# Side-chain replacements in a minibinder for a Zunongwangia DUF5640 protein

The target is a DUF5640 domain-containing protein from Zunongwangia.

Target sequence: MKKLFFCLGILLFFLTTSCNSDDGYDADPDLETRRKWLVNENEWKFSGLNFIDVNESDPAIIANLEQQLKNSLEQNVYIFNEDGTGSLIARQNRYAFNFKVSETEITLTGGIQDVWNGYDIDNGALTFFTKGESYISGKNLSYAVRLTYK

Starting binder sequence: MVGLRVRRDDDGDDIEVFVVQRDDDDKRYEVVGVKAERDGDNVDVSAVLRDDDGKYSLLENTFLLDDDPDDDNVFSMPQRIILTPEQAAKALQ

Structure prediction before any mutation:
């Protein structure tokens, strides 16, 4: 058996079958593994953002919006515990929450109420999409942004 | 959705802080308090709101103001931070 073809065959085969963890093969981490990565990181610190869409084309206005968002987020630290509790540390204050991880989103409830759609956890980096609105220099801006925590 | 707006007044000595609300948000908010701390061109602003249901919320941002008194800075993507009454009192100290 060629190792490369065998690995590819296993991936295709197991993508079509269900099953318990004993039978599952997945090049992408399963939900329990993603949850473990979320919890295993001691602190998730805000690292950056990238716009996916903005209803503005003037680079100076977009740069102002980016700086406003960074100022809002720069001191944020998230902590997730194995028991499903967590904390946001922002500007020396701590706000408690509960969280759930699903295939498509992470949901925060309690002191923080939020839904992180399209999240990804890659060993050491947490990313998710969010949407927002701003009003800068008389203009209503709407945007979609990918946030990164490390 | 609610947000914060800051601007420098015409004299340039004072910072004006506004809590802004979208037209399609029918909730009523009471501004319980505002704290603004200036360090040069940076302004740290915190606002505590109370909604119709008695829930406290925190809006918080650091603004960078320029010298143009006609420039507005508005942050309208506050995290939804829900405060206990004790946390609300602490946030305004």
């Amino acid at each position: 058996m060629k190792k490369l073809f065998f690995c590819l065959g296993i991936l295709l085969f197991f993508l079509t079958t269900s099953c318990n963890s004993d039978d599952g093969y997945d090049a992408d981490p399963d939900l329990e593994t993603r949850r473990k990565w979320l919890v295993n990181e001691n602190e998730w610190k805000f690292s950056g953002l990238n716009f996916i869409d903005v209803n503005e084309s003037d680079p100076a206005i977009i740069a102002n919006l980016e700086q406003q968002l960074k100022n809002s987020l720069e001191q944020n630290v998230y902590i997730f515990n194995e028991d499903g509790t967590g904390s946001l540390i922002a500007r020396q204050n701590r706000y408690a929450f509960n969280f759930k991880v699903s295939e498509t989103e992470i949901t925060l409830t309690g002191g923080i109420q939020d839904v992180w759609n399209g999240y990804d956890i890659d060993n050491g980096a947490l990313t998710f999409f969010t949407k927002g609105e701003s009003y800068i220099s008389g203009k209503n801006l709407s945007y979609a942004v990918r946030l990164t925590y490390k | 959705m609610v947000g914060l707006r800051v601007r420098r007044d015409d004299d340039g000595d004072d910072i004006e802080v506004f809590v802004v609300q979208r037209d399609d948000d029918d909730k009523r908010y009471e501004v319980v308090g505002v704290k603004a701390e200036r360090d040069g061109d940076n302004v740290d602003v915190s606002a505590v709101l109370r909604d119709d249901d008695g829930k406290y919320s925190l809006l918080e941002n650091t603004f960078l103001l320029d010298d143009d008194p006609d420039d507005d800075n508005v942050f309208s993507m506050p995290q939804r931070i829900i405060l206990t009454p004790e946390q609300a009192a602490k946030a305004l100290q």

Every structure here is computed, and every statement about binding is inferred from those structures rather than measured.

## The strands facing the target's helix, Arg91 and Tyr95

The first step is F63S, and the resulting complex is likely about as tight as the starting one. Phe63, on the binder's fifth strand, only grazes the target's Gln68, and serine does the same. The ring apparently contributes little to the interface. The starting binder remains the best design so far.

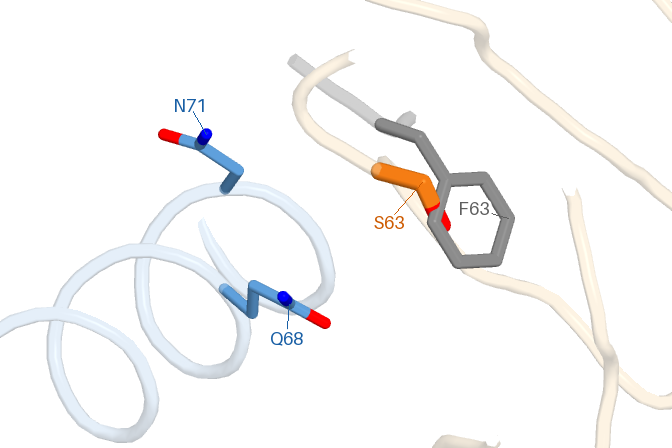
F63S near the target's Gln68 and Asn71, with the old side chain in gray, the new one in orange and target residues in blue. In every panel, a dashed line is a polar contact in that particular model; the text goes by what most predictions agree on, which may be fewer bonds.

Next comes F75V, which is predicted to diminish binding. Phe75, on the binder's sixth strand, rests against Ser72 in the target's helix. With valine there, no reliable pose emerges. A short, branched side chain may be unable to reach the target from this position, and Phe75 stays.

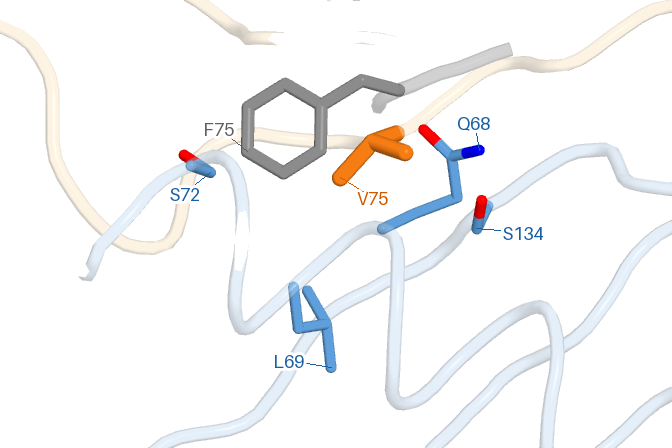
F75V with the target's Gln68, Leu69, Ser72 and Ser134.

If L83K is made, the binder is expected to bind less well. Leu83, on its seventh strand, lies against the ring of the target's Tyr95, whereas the lysine variant cannot be placed with confidence. A charged, flexible side chain is probably a poor substitute for this nonpolar contact, and leucine is kept.

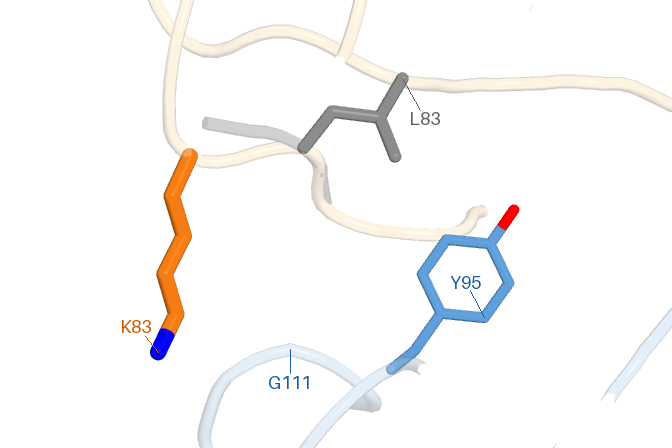
L83K, laid onto the earlier design's pose, with the target's Tyr95 and Gly111.

In the models, E60K disfavors complex formation. Glu60, on the binder's fifth strand, lies along the target's Arg91 and forms a salt bridge with it. Lysine would turn that attraction into repulsion, which plausibly explains why the variant's pose is uncertain. The starting design still stands.

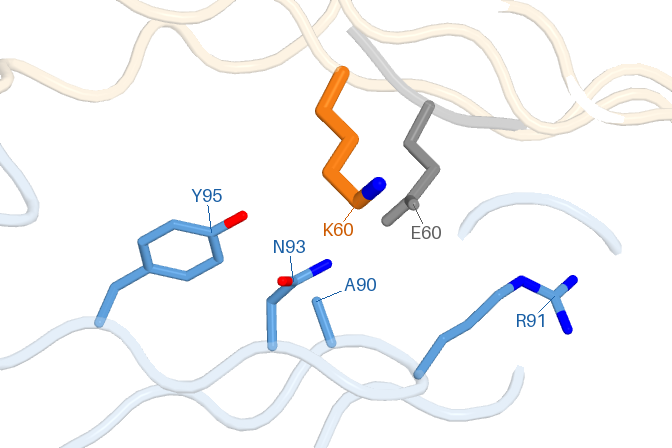
E60K with the target's Ala90, Arg91, Asn93 and Tyr95.

## Around the target's Tyr135, Ser72 and Gly111

With N73I and V74I together on the sixth strand, predicted affinity is higher. Before, the binder's Asn73 hydrogen-bonds to the target's Gln68, and its Val74 sits against Tyr135. Afterward, both isoleucines lightly brush Tyr135, and Ile73 also brushes Ile136.

Elsewhere, the binder gains contacts along the target's helix: Asn42 hydrogen-bonds to Asn71, Thr62 makes a backbone hydrogen bond to Ser72, and Leu64 meets Gln67. Binder Arg22 stops pressing against target Glu133, and binder Asp44 loses its salt bridge to Arg91. The benefit may come from a shift in how the binder sits, and neither replacement can be credited alone. Both are carried forward in the new best design so far.

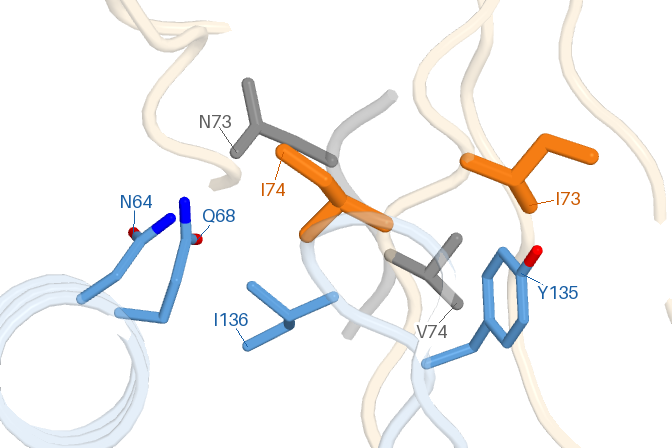
N73I and V74I with the target's Asn64, Gln68, Tyr135 and Ile136.

N61I, on the fifth strand, is predicted to be affinity-neutral. The binder's Asn61 hydrogen-bonds to the target's Ser72, while isoleucine instead makes a backbone hydrogen bond to Arg91. Binder Asp44 and Val45 also gain contacts with Arg91, so gains and losses may roughly cancel. Asn61 is retained.

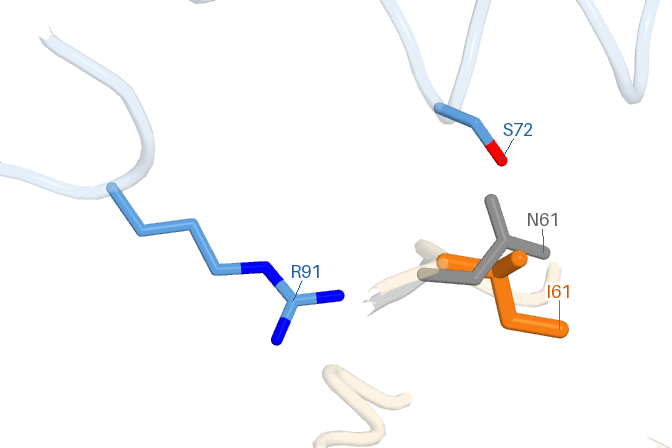
N61I with the target's Ser72 and Arg91.

The complex bearing I74R is likely much looser than that of the best design so far. The binder's Ile74 makes only light contact with the target's Tyr135, yet arginine leaves no dependable pose. So faint a contact does not explain so large a loss. Perhaps a long, charged side chain disturbs how the sixth strand lies against the target. Ile74 stays.

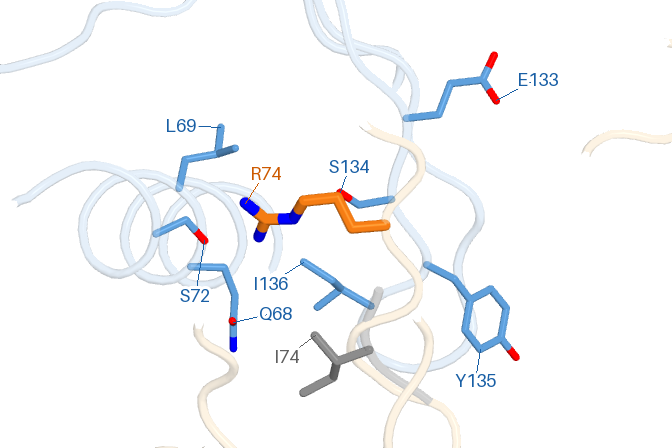
I74R, laid onto the earlier design's pose, with target residues including Gln68, Ser72, Glu133 and Tyr135.

The following step examines I82G, and computed binding falls sharply. Ile82, on the binder's seventh strand, forms a backbone-to-backbone hydrogen bond with the target's Gly111 and also nestles against it. The glycine variant finds no convincing pose. Glycine could make the same backbone bond, but it has no side chain to pack and tends to destabilize strands, and either could account for the loss. It is not adopted.

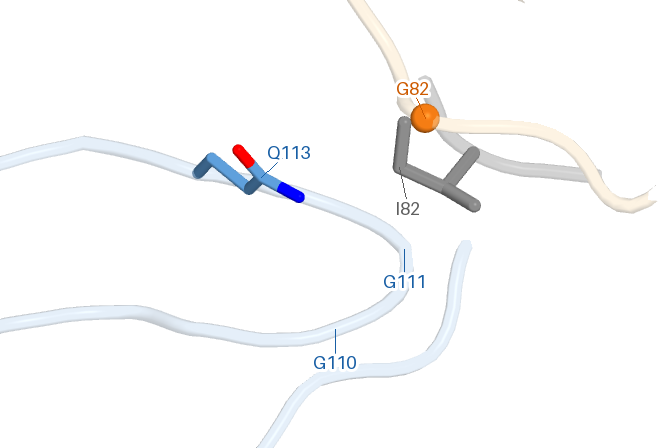
I82G with the target's Gly110, Gly111 and Gln113.

## The binder's fifth strand

If L58V is made, the binder is expected to bind better. Both leucine and valine touch the target's Tyr95, so the visible difference lies with a neighbor. The binder's Glu60 gives up its close packing against Arg91 and gains hydrogen bonds to the target's Asn93 and Tyr95. The smaller valine, which is well suited to strands, may leave room for this arrangement. L58V joins the best design so far.

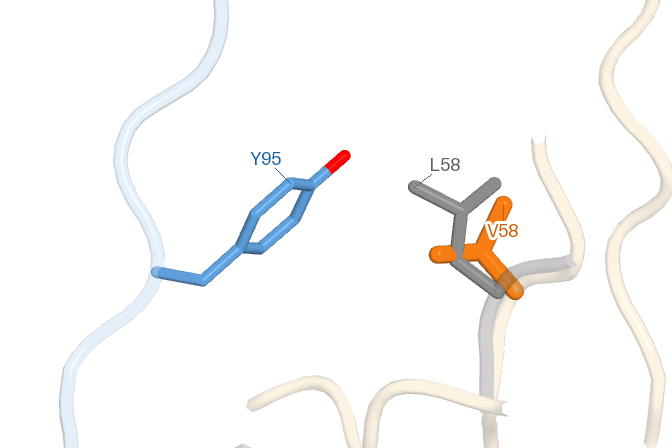
L58V with the target's Tyr95.

Relative to this design, N61L seems to strongly disfavor the modelled complex. Like isoleucine earlier, leucine trades the binder's hydrogen bond to target Ser72 for a backbone bond to Arg91. Binder Glu60 and Thr62 also settle against the target's Arg91 and Asn71, respectively. Since N61I loses the same Ser72 bond without a predicted penalty, the contacts do not explain the drop. Side-chain shape may matter, as may the Val58 now present. Asn61 stays.

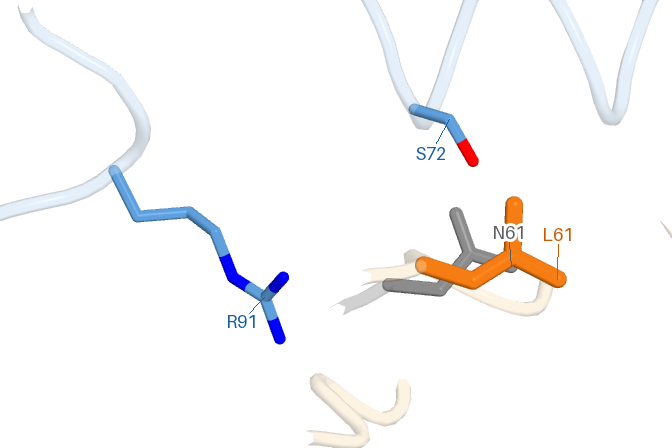
N61L with the target's Ser72 and Arg91.

## Between the target's helix and Ile136

With F75M, predicted affinity is higher. In the best design so far, the binder's Phe75 leans on the target's Ser134. Methionine keeps that contact and also reaches Gln68 and Leu69 in the helix and Ile136 in the strand. A long, flexible, nonpolar side chain appears to fit this space better than a rigid ring, while offering the reach that valine lacks. Met75 is carried forward.

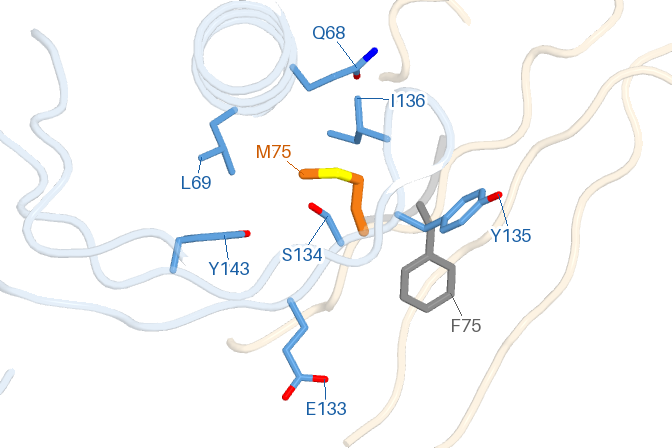
F75M with target residues including Gln68, Leu69, Ser134 and Ile136.

## The loop bearing the target's Arg91

D44K is predicted to reduce affinity greatly. In the current design, Asp44 on the binder's fourth strand lies against the target's Arg91 and again forms a salt bridge with it. The lysine variant has no trustworthy pose. As at binder position 60, a positive charge facing the arginine is the probable cause, and aspartate is kept.

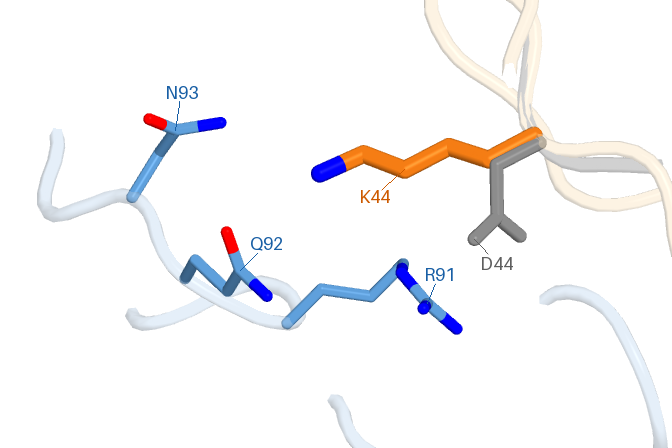
D44K, laid onto the earlier design's pose, with the target's Arg91, Gln92 and Asn93.

The complex bearing D44N is also likely far looser than that of the best design so far. Asparagine has nearly the shape of aspartate but no charge, so it loses the salt bridge and only skims the target's Arg91. This is the more informative comparison, because it suggests that the negative charge itself matters even when no repulsion is introduced. Asp44 remains.

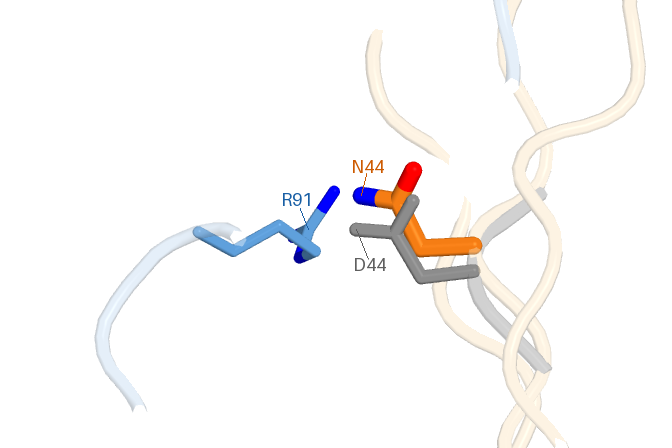
D44N with the target's Arg91.

## The binder's seventh strand

Here I82H is examined, and it diminishes predicted binding. By now the binder's Ile82 touches the target's Gln113 as well as Gly111. Histidine preserves the backbone bond to Gly111 and the contact with Gln113, and even adds a hydrogen bond to the latter, but it no longer packs against Gly111. The new bond may not repay the cost of taking a polar ring away from water. Isoleucine is retained.

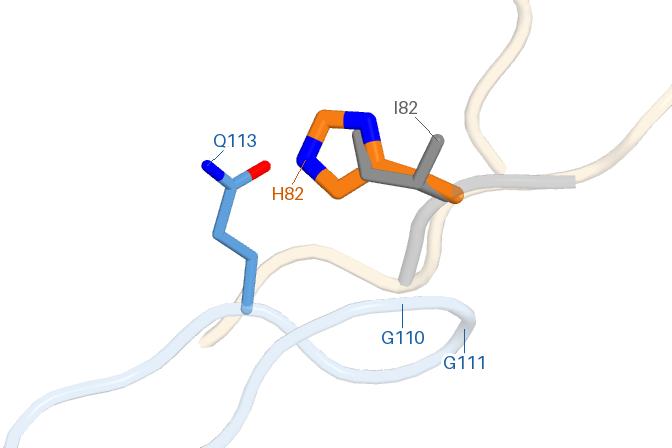
I82H, with the old binder laid onto the new pose, beside the target's Gly110, Gly111 and Gln113.

If I82L is made, the binder is expected to bind about equally well. Leucine reproduces the backbone bond to the target's Gly111 and the packing against Gly111 and Gln113. A nonpolar side chain of the same size seems to serve whichever way it branches. The best design so far is unchanged.

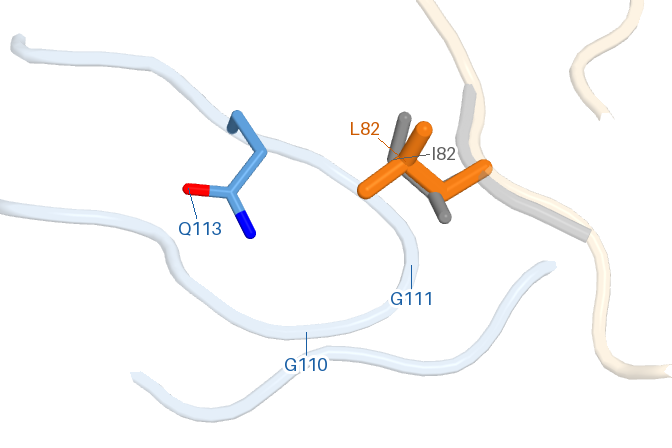
I82L with the target's Gly110, Gly111 and Gln113.

In the models, I82F favors complex formation. Phenylalanine holds the backbone bond to the target's Gly111 and lies against Gln113. Like histidine, it gives up packing against Gly111, so that loss alone cannot explain the histidine result. Taken together, the variants suggest that this position benefits from nonpolar bulk, with a broad ring perhaps covering Gln113 best. Phe82 enters the best design so far.

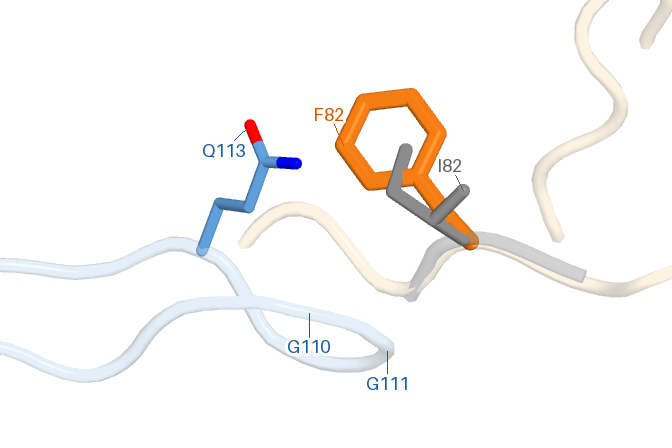
I82F with the target's Gly110, Gly111 and Gln113.

With M77L and R80N together, predicted affinity is lower. At position 77, in a binder loop, neither methionine nor leucine keeps a consistent hold on the target. At position 80, asparagine retains arginine's backbone bond to the target's Gln113 and adds packing against it. Binder Ile81 gains contact with target Ile112, but binder Met75 and Gln79 lose their packing against Ser134 and Asp114, respectively. Those losses may outweigh the gains, though neither replacement can be singled out. Both are dropped.

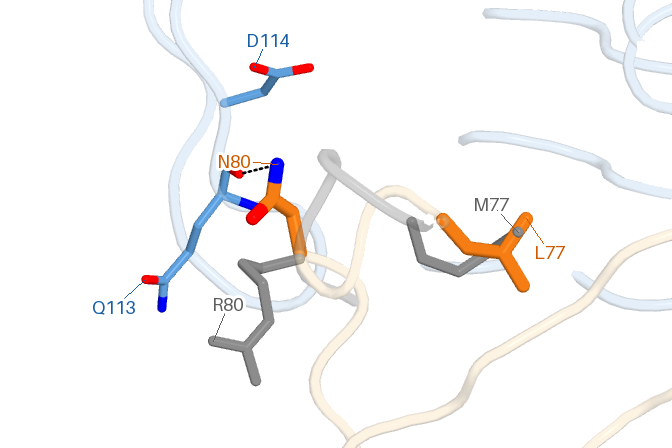
M77L and R80N with the target's Gln113 and Asp114.

## The assembled interface

The best design overall carries L58V, N73I, V74I, F75M and I82F. It is predicted to bind far better than the starting binder, and its interface is modelled with confidence.

Final binder sequence: MVGLRVRRDDDGDDIEVFVVQRDDDDKRYEVVGVKAERDGDNVDVSAVLRDDDGKYSVLENTFLLDDDPDDDIIMSMPQRIFLTPEQAAKALQ

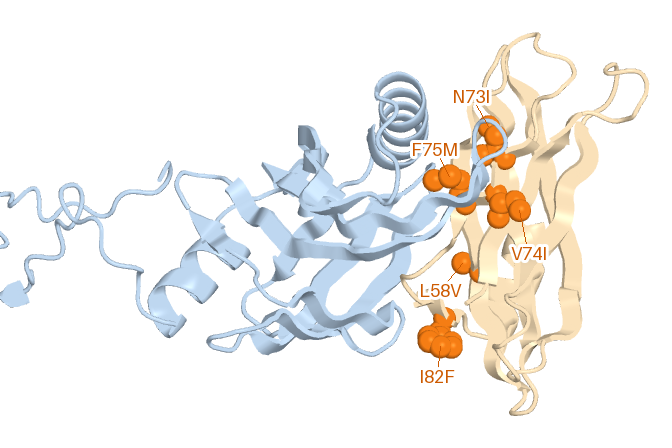
The whole final complex, with the target in pale blue, the binder in pale orange and the side chains that differ from the start as orange spheres.

The predictions favor a binder that pairs its strands with the target's. Binder Ile74 and Ser76 make backbone bonds to Tyr135 and Glu133, while binder Arg80 and Phe82 do so with Gln113 and Gly111. Around this framework, binder Asn42, Asn61, Thr62 and Leu64 hydrogen-bond to the target's helix, and binder Arg22 forms a salt bridge with Glu133.

The favored side chains are acidic at binder positions 44 and 60, facing the target's Arg91, and nonpolar at 58, 81 and 83, around its Tyr95, with valine preferred to leucine at 58. Position 75 does best with a flexible methionine spanning the gap between the target's helix and Ile136, and position 82 with phenylalanine against Gln113. Isoleucines at 73 and 74 are favored as a pair, while position 63 tolerates losing its ring.

The predictions argue against positive charge at binder positions 44, 60, 74 and 83, and against even neutralizing Asp44. They also disfavor valine at 75, glycine or histidine at 82, leucine at 61, and the combination of M77L with R80N.